Nanobody design against a Termititenax response regulator

A phenylalanine on a helix marks this site on the target, a two-component system response regulator from Termititenax. Every structure and binding effect described here is predicted by computation, not measured.

Target sequence, possibly a single domain: MAHKIFIIDDEKSILFLSKAILVTAGYSVSTESDSTRAYQAVLNAKPDLILMDIAMPEVNGIELARNIRANPTLKDTHIFALTGMPELINEHNRIYFEKIIIKPFHMDSLLAELKNFFAGQIVAAYAEKK

Starting nanobody: QVQLQESGGGLVQAGGSLTLSCAVSGLTYSLLIIGWFRQAPGKEREFVAAITIVVDETYYTDSVKGRFTISRDNAKNTVFLQMNSLKPEDTAVYYCAALALSASLYLLSSSSYFYWGQGTQVTVSS

Predicted starting complex, target first:
Amino acid sequence: MAHKIFIIDDEKSILFLSKAILVTAGYSVSTESDSTRAYQAVLNAKPDLILMDIAMPEVNGIELARNIRANPTLKDTHIFALTGMPELINEHNRIYFEKIIIKPFHMDSLLAELKNFFAGQIVAAYAEKK
Amino acid sequence: QVQLQESGGGLVQAGGSLTLSCAVSGLTYSLLIIGWFRQAPGKEREFVAAITIVVDETYYTDSVKGRFTISRDNAKNTVFLQMNSLKPEDTAVYYCAALALSASLYLLSSSSYFYWGQGTQVTVSS
């Protein structure tokens, strides 16, 4: 079963490229470019991981991450911040994110981070079921 | 080795249509995005459109949206650019290019594309 990744970014060229690369790497990928629709789209999809841009117009990624963390039906959904403005993340809101990846980034590095993250999730899940 | 060869360029009157083809050979079963770029005289090479070869997703620059359609024939490893409602401003040499996973991640930048065709001239007369 392919891991489900949801990419939220208002730059459509980033969504197109990131989706193409992640789908080819074997992930199931959904995208949303409109920050005002992103929360409901995530709730409908219930992804394993969100790649979330922080500095979006209308609804920023901090507020979106807070809303996602507040919803218990999304408790198993993880969030990576994928941002060119890491200064918006501070000690109080950092807790919403498993990882912060700074733009610009090389896609090989992102793929390696995702592989390592999901490998850790599989090991943890196996140990819990014993 | 990936090789790209464009065809289908020519002279056409404003308002007309033209279809460009990009034959792709040497493609292994790896990620490739096939893009079209164009270069008008005295200008830098600019992005036009791209298609993924895995899921047929497409992306267009704003100036061609609604007029150009990128597509592909999976059986023939060929990518097409259907150009409708052509304008004199569309006059350029059109290049087919392929982007691979190890490239820098700027879809719109020609520097992200490692494999290029030789180009085909499109001339739109008024």

Numbering is sequential along each chain, with no antibody scheme. That phenylalanine, target Phe16, meets the binder's loops CDR2 and CDR3. All swaps are made in the binder and judged against the baseline, the best design so far, initially the starting nanobody.

1. Problem: True or false: Leu31Val with Leu107Glu makes a weaker binder.
Solution: True, predicted binding weakens, and the baseline stays. In CDR1, Leu31 has no steady target contact, while CDR3's Leu107 rests against target Ser13 and Phe16. The variant cannot be placed reliably. A charge beside the aromatic ring may be costly, but the two effects are not separated.

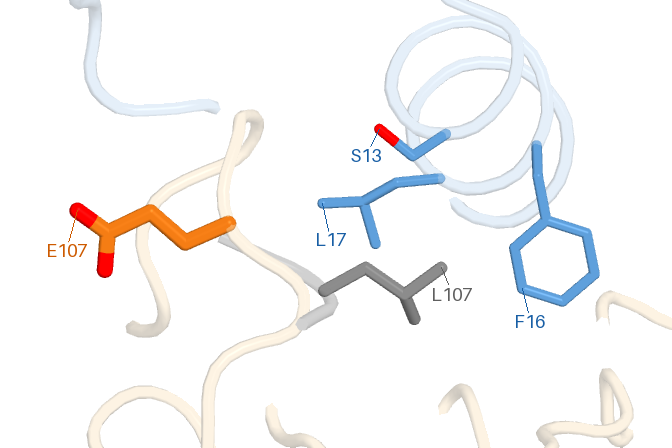
Leu107Glu is overlaid on the earlier pose, with the old side chain gray, the new one orange, and target Ser13, Phe16 and Leu17 blue. Only one of the repeated predictions is pictured each time, with dashes for its possible hydrogen bonds; the text goes by what most predictions agree on, which may be fewer bonds.

2. Problem: Does Leu31Phe with Glu57His improve complementarity at the interface?
Solution: No, modelled binding worsens, so neither is kept. Unlike binder Leu31, CDR2's Glu57 engages the target, touching Phe16 and forming a salt bridge with Lys19. The new pose is uncertain, but histidine lacks the negative charge that pairing needs.

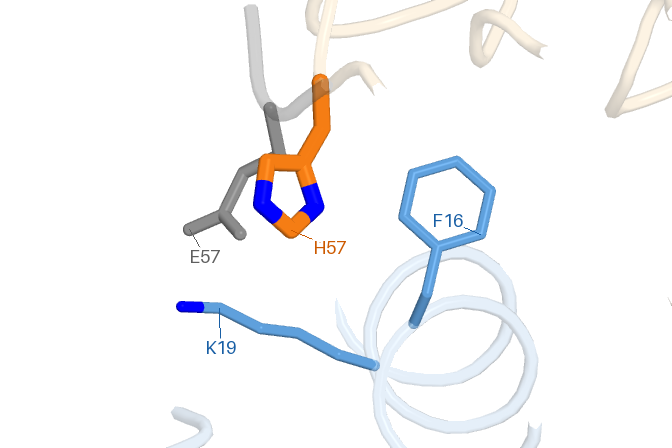
Glu57His is shown with target Phe16 and Lys19.

3. Problem: Before Glu57Ile and Tyr106Leu go on the order sheet, do they hurt binding?
Solution: Yes, binding is predicted to suffer, and both are dropped. Isoleucine cannot pair with target Lys19, and CDR3 gives up the ring lying against target Pro104. Either loss could matter, and no dependable pose emerges.

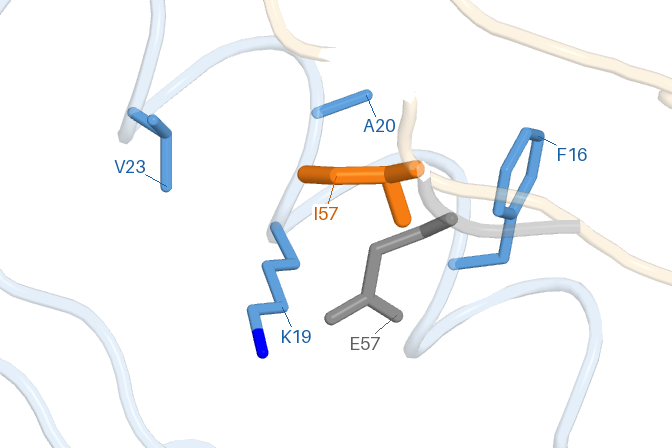
Glu57Ile appears with target Phe16, Lys19, Ala20 and Val23.

4. Problem: How would Leu107Val change the interaction?
Solution: It would be expected to weaken it, so leucine stays. Valine is also hydrophobic but shorter, and may reach target Ser13 and Phe16 less well, although its placement is unresolved.

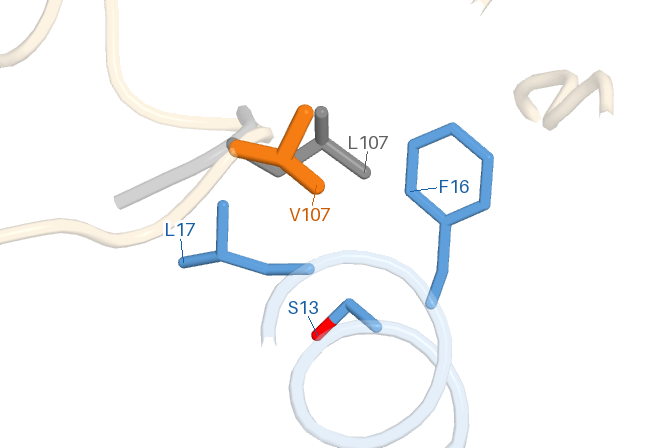
Leu107Val is drawn with target Ser13, Phe16 and Leu17.

5. Problem: True or false: Tyr59Gln with Leu105Ile would cost some binding.
Solution: True, the predicted loss is large, and the baseline holds. CDR2's Tyr59 covers target Lys12, Ser13 and Phe16, while CDR3's Leu105 sits against target Leu17, Phe105 and Met107. Glutamine removes a ring and isoleucine branches nearer the backbone. Either might spoil the fit, but the new contacts are unknown.

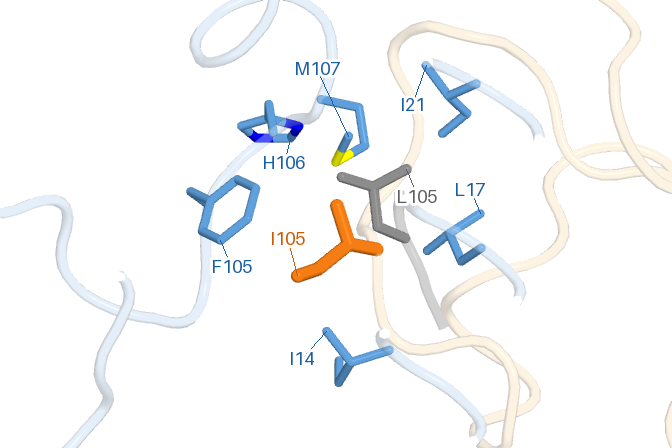
Leu105Ile is shown with target Ile14, Leu17, Ile21, Phe105, His106 and Met107.

6. Problem: True or false: Glu57Trp with Tyr59Trp makes a weaker binder.
Solution: True, computed binding falls, and both are discarded. The binder loses the acid facing target Lys19 and replaces the tyrosine along target Lys12 and Ser13. The bulky rings might crowd target Phe16, though no trustworthy pose confirms this.

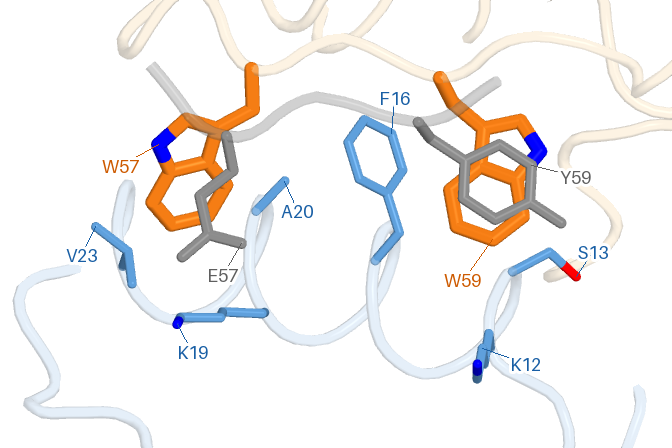
Glu57Trp and Tyr59Trp appear with target Lys12, Ser13, Phe16, Lys19, Ala20 and Val23.

7. Problem: Does Tyr59Trp alone improve complementarity?
Solution: No, predicted binding worsens even with binder Glu57 intact, so tyrosine stays. The pose is again uncertain. The surface formed by target Lys12, Ser13 and Phe16 may suit tyrosine's shape or hydroxyl better than a larger ring system.

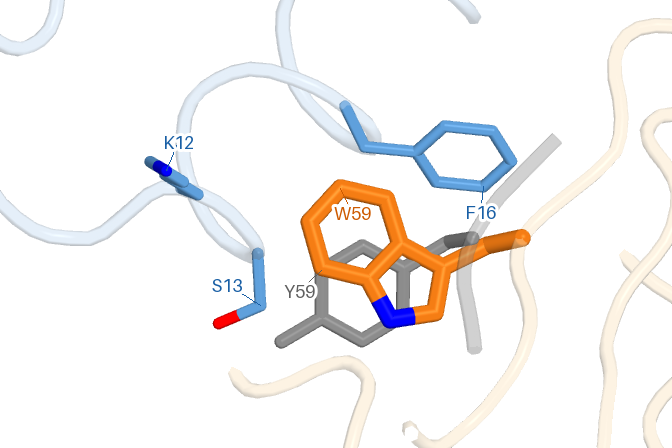
Tyr59Trp is drawn with target Lys12, Ser13 and Phe16.

8. Problem: Before Leu99Lys and Tyr106Leu are ordered, do they hurt binding?
Solution: Yes, modelled binding suffers, and neither carries forward. In CDR3, Leu99 only grazes target Leu17, and Tyr106 leans on target Pro104. The variant has no reliable placement. Tyr106Leu has now featured in two setbacks, but never alone, and a charge near target Leu17 could also be responsible.

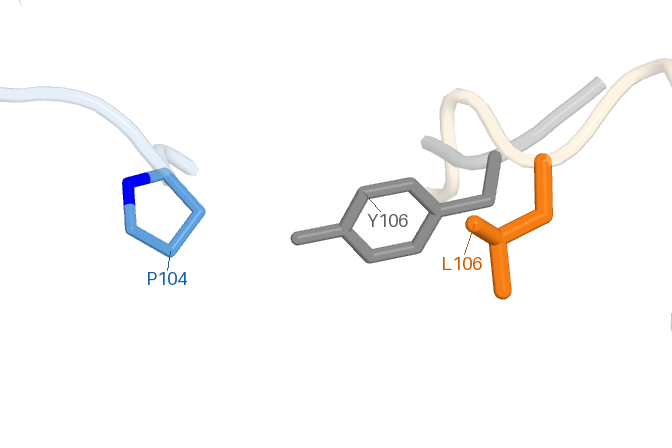
Tyr106Leu is shown with target Pro104.

9. Problem: How would Ile33Lys with Thr52Ser change the interaction?
Solution: They are predicted to weaken it greatly, leaving the baseline unchanged. CDR1's Ile33 brushes target Phe16 and Leu17, and CDR2's Thr52 lies against target Phe16 and Ala20. With the pose unresolved, both the added charge and the missing methyl group are plausible liabilities on this hydrophobic patch.

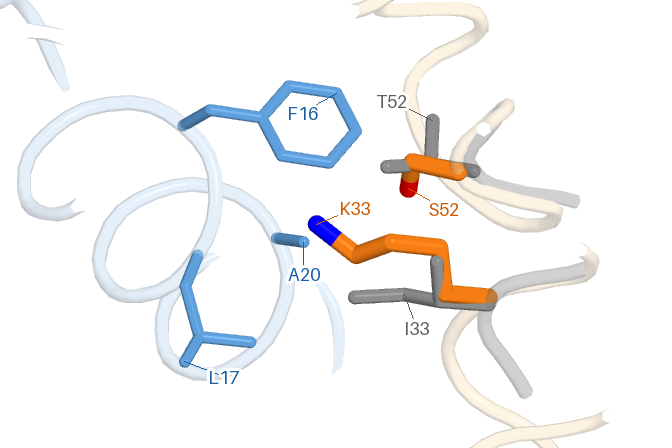
Ile33Lys and Thr52Ser are overlaid on the earlier pose with target Phe16, Leu17 and Ala20.

10. Problem: True or false: Glu57Asp would cost some binding.
Solution: False; the design gains predicted binding and becomes the baseline. Aspartate keeps the contact with target Phe16 and the salt bridge to target Lys19, though it no longer packs against that lysine. A shorter acid may make the same pairing while giving up less flexibility.

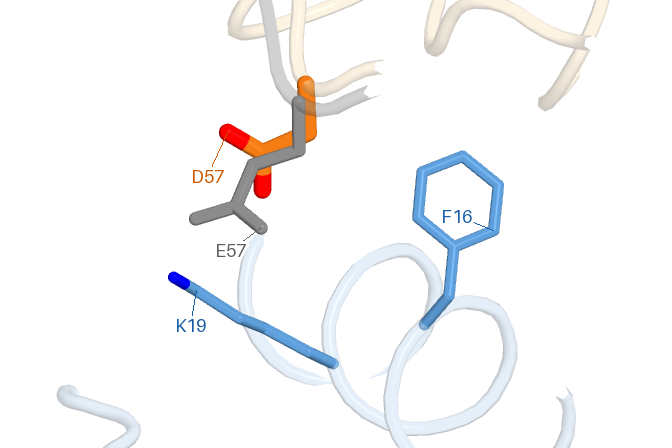
Glu57Asp appears with target Phe16 and Lys19.

11. Problem: True or false: Ile33Leu with Leu107Phe makes a weaker binder.
Solution: False, it is computed to be stronger, and both swaps join the baseline. Binder position 33 touches target Phe16 before and after. Phe107 retains target Ser13 and Phe16 and adds Leu17, suggesting that the ring fills this hydrophobic space better, though neither swap is isolated. Elsewhere, binder Val54 and Val55 reach target Val23, and Asp57 settles against target Lys19. Binder Leu32 and Leu108 lose touch with target Thr24 and Ser13, respectively.

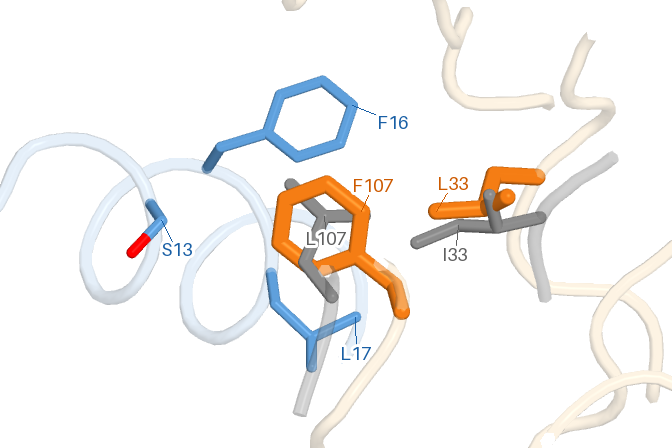
Leu107Phe and Ile33Leu are drawn with target Ser13, Phe16 and Leu17.

12. Problem: Does Val54Arg with Leu101Tyr improve complementarity?
Solution: Yes, predicted binding improves, and both carry forward. CDR2's Arg54 keeps target Val23 and adds packing and a hydrogen bond with target Thr24. CDR3's Tyr101 keeps target Ile21, reaches target Leu111 and hydrogen-bonds to target Asp108. Each combines a nonpolar stretch with a polar tip, which may suit these mixed surfaces, but their shares are unknown. Binder Leu32 regains target Thr24, while binder Val55 leaves target Val23.

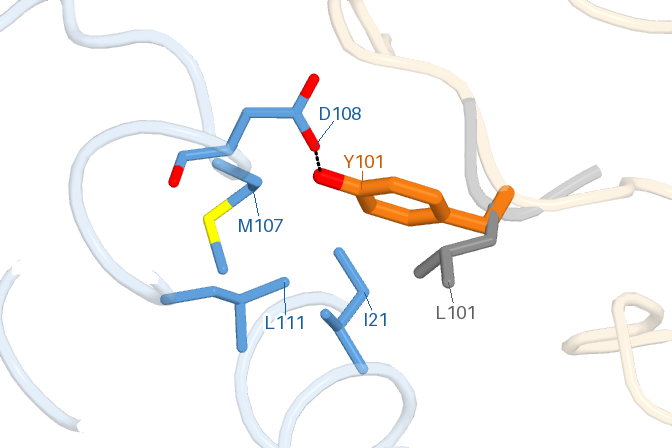
Leu101Tyr is shown with target Ile21, Met107, Asp108 and Leu111.

13. Problem: Before Phe107Val goes on the order sheet, does it hurt binding?
Solution: Yes, predicted binding suffers badly, so phenylalanine stays. Valine still meets target Ser13 and Phe16 but misses Leu17, which suggests, like design 4, that reach matters here. Binder Arg54 also loses target Val23, and binder Lys65 approaches the like-charged target Lys12, although binder Leu108 regains target Ser13.

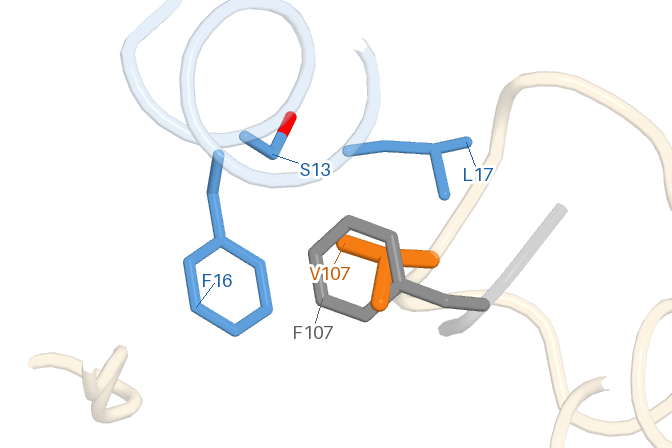
Phe107Val appears with target Ser13, Phe16 and Leu17.

14. Problem: How would Tyr29Pro with Ala100Val change the interaction?
Solution: They would be expected to strengthen it, and both enter the baseline. CDR1 position 29 only skims target Thr24 before and after, and CDR3 position 100 has no lasting target contact either way. The contacts do not explain the gain.

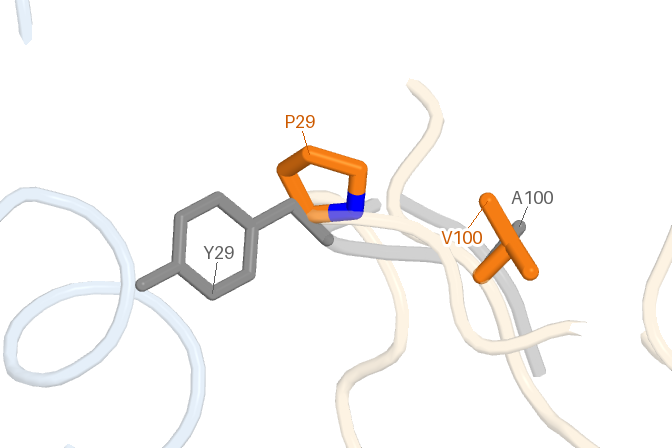
Tyr29Pro and Ala100Val are shown with no target residue near enough to draw.

15. Problem: True or false: Tyr59Phe with Phe107Glu would cost some binding.
Solution: True, much predicted binding is lost, and neither is kept. Binder Phe59 preserves tyrosine's contacts with target Lys12, Ser13 and Phe16, whereas Glu107 loses target Ser13 and Phe16 and scarcely reaches Leu17. Binder Tyr101 also loses a hydrogen bond to the backbone of target Asp108, and binder Leu105 leaves target Ile21. Charge on the hydrophobic patch is the likelier cause, though the missing hydroxyl could contribute.

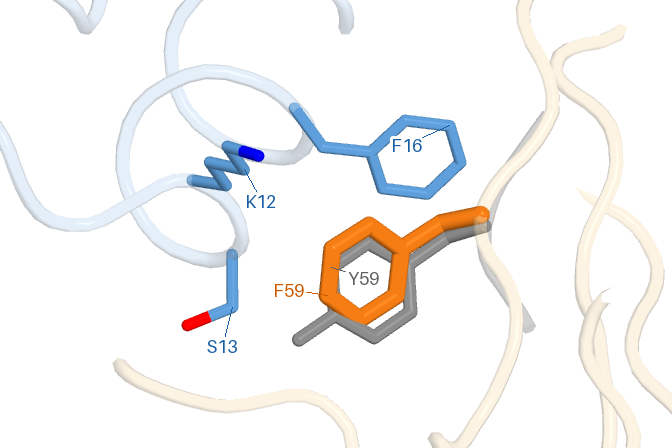
Tyr59Phe is drawn with target Lys12, Ser13 and Phe16.

The best overall is design 14, predicted to bind far better than the start. It carries Tyr29Pro, Ile33Leu, Val54Arg, Glu57Asp, Ala100Val, Leu101Tyr and Leu107Phe.

Final sequence: QVQLQESGGGLVQAGGSLTLSCAVSGLTPSLLLIGWFRQAPGKEREFVAAITIRVDDTYYTDSVKGRFTISRDNAKNTVFLQMNSLKPEDTAVYYCAALVYSASLYFLSSSSYFYWGQGTQVTVSS

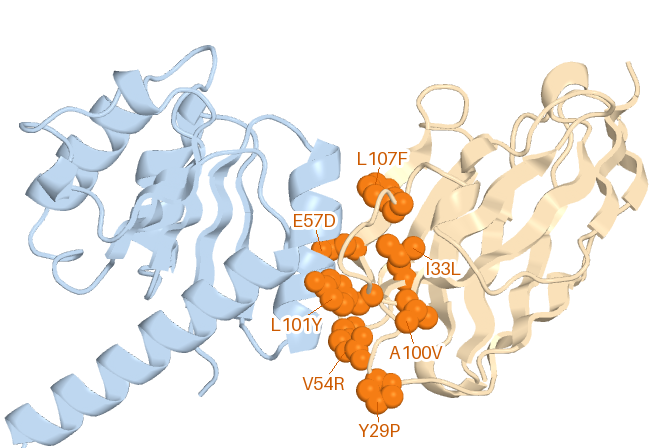
The final complex shows the target in pale blue, the binder in pale orange, and side chains changed from the start as orange spheres.

The predictions favor a binder that surrounds target Phe16 with Leu33, Ala50, Thr52, Tyr59 and Phe107, while its Leu105 covers target Leu17 and Ile21. Binder position 107 does best with a large hydrophobic side chain, 59 with tyrosine, and 57 with a short acid facing target Lys19. At the edges, binder Arg54 and Tyr101 are favored together, offering hydrogen bonds to target Thr24 and Asp108.

The predictions disfavor valine at binder position 107 and tryptophan at 59. Less certainly, because the swaps come in pairs, they also disfavor charge at 33, 99 or 107, removing the acid at 57, and giving up tyrosine at 59 or 106.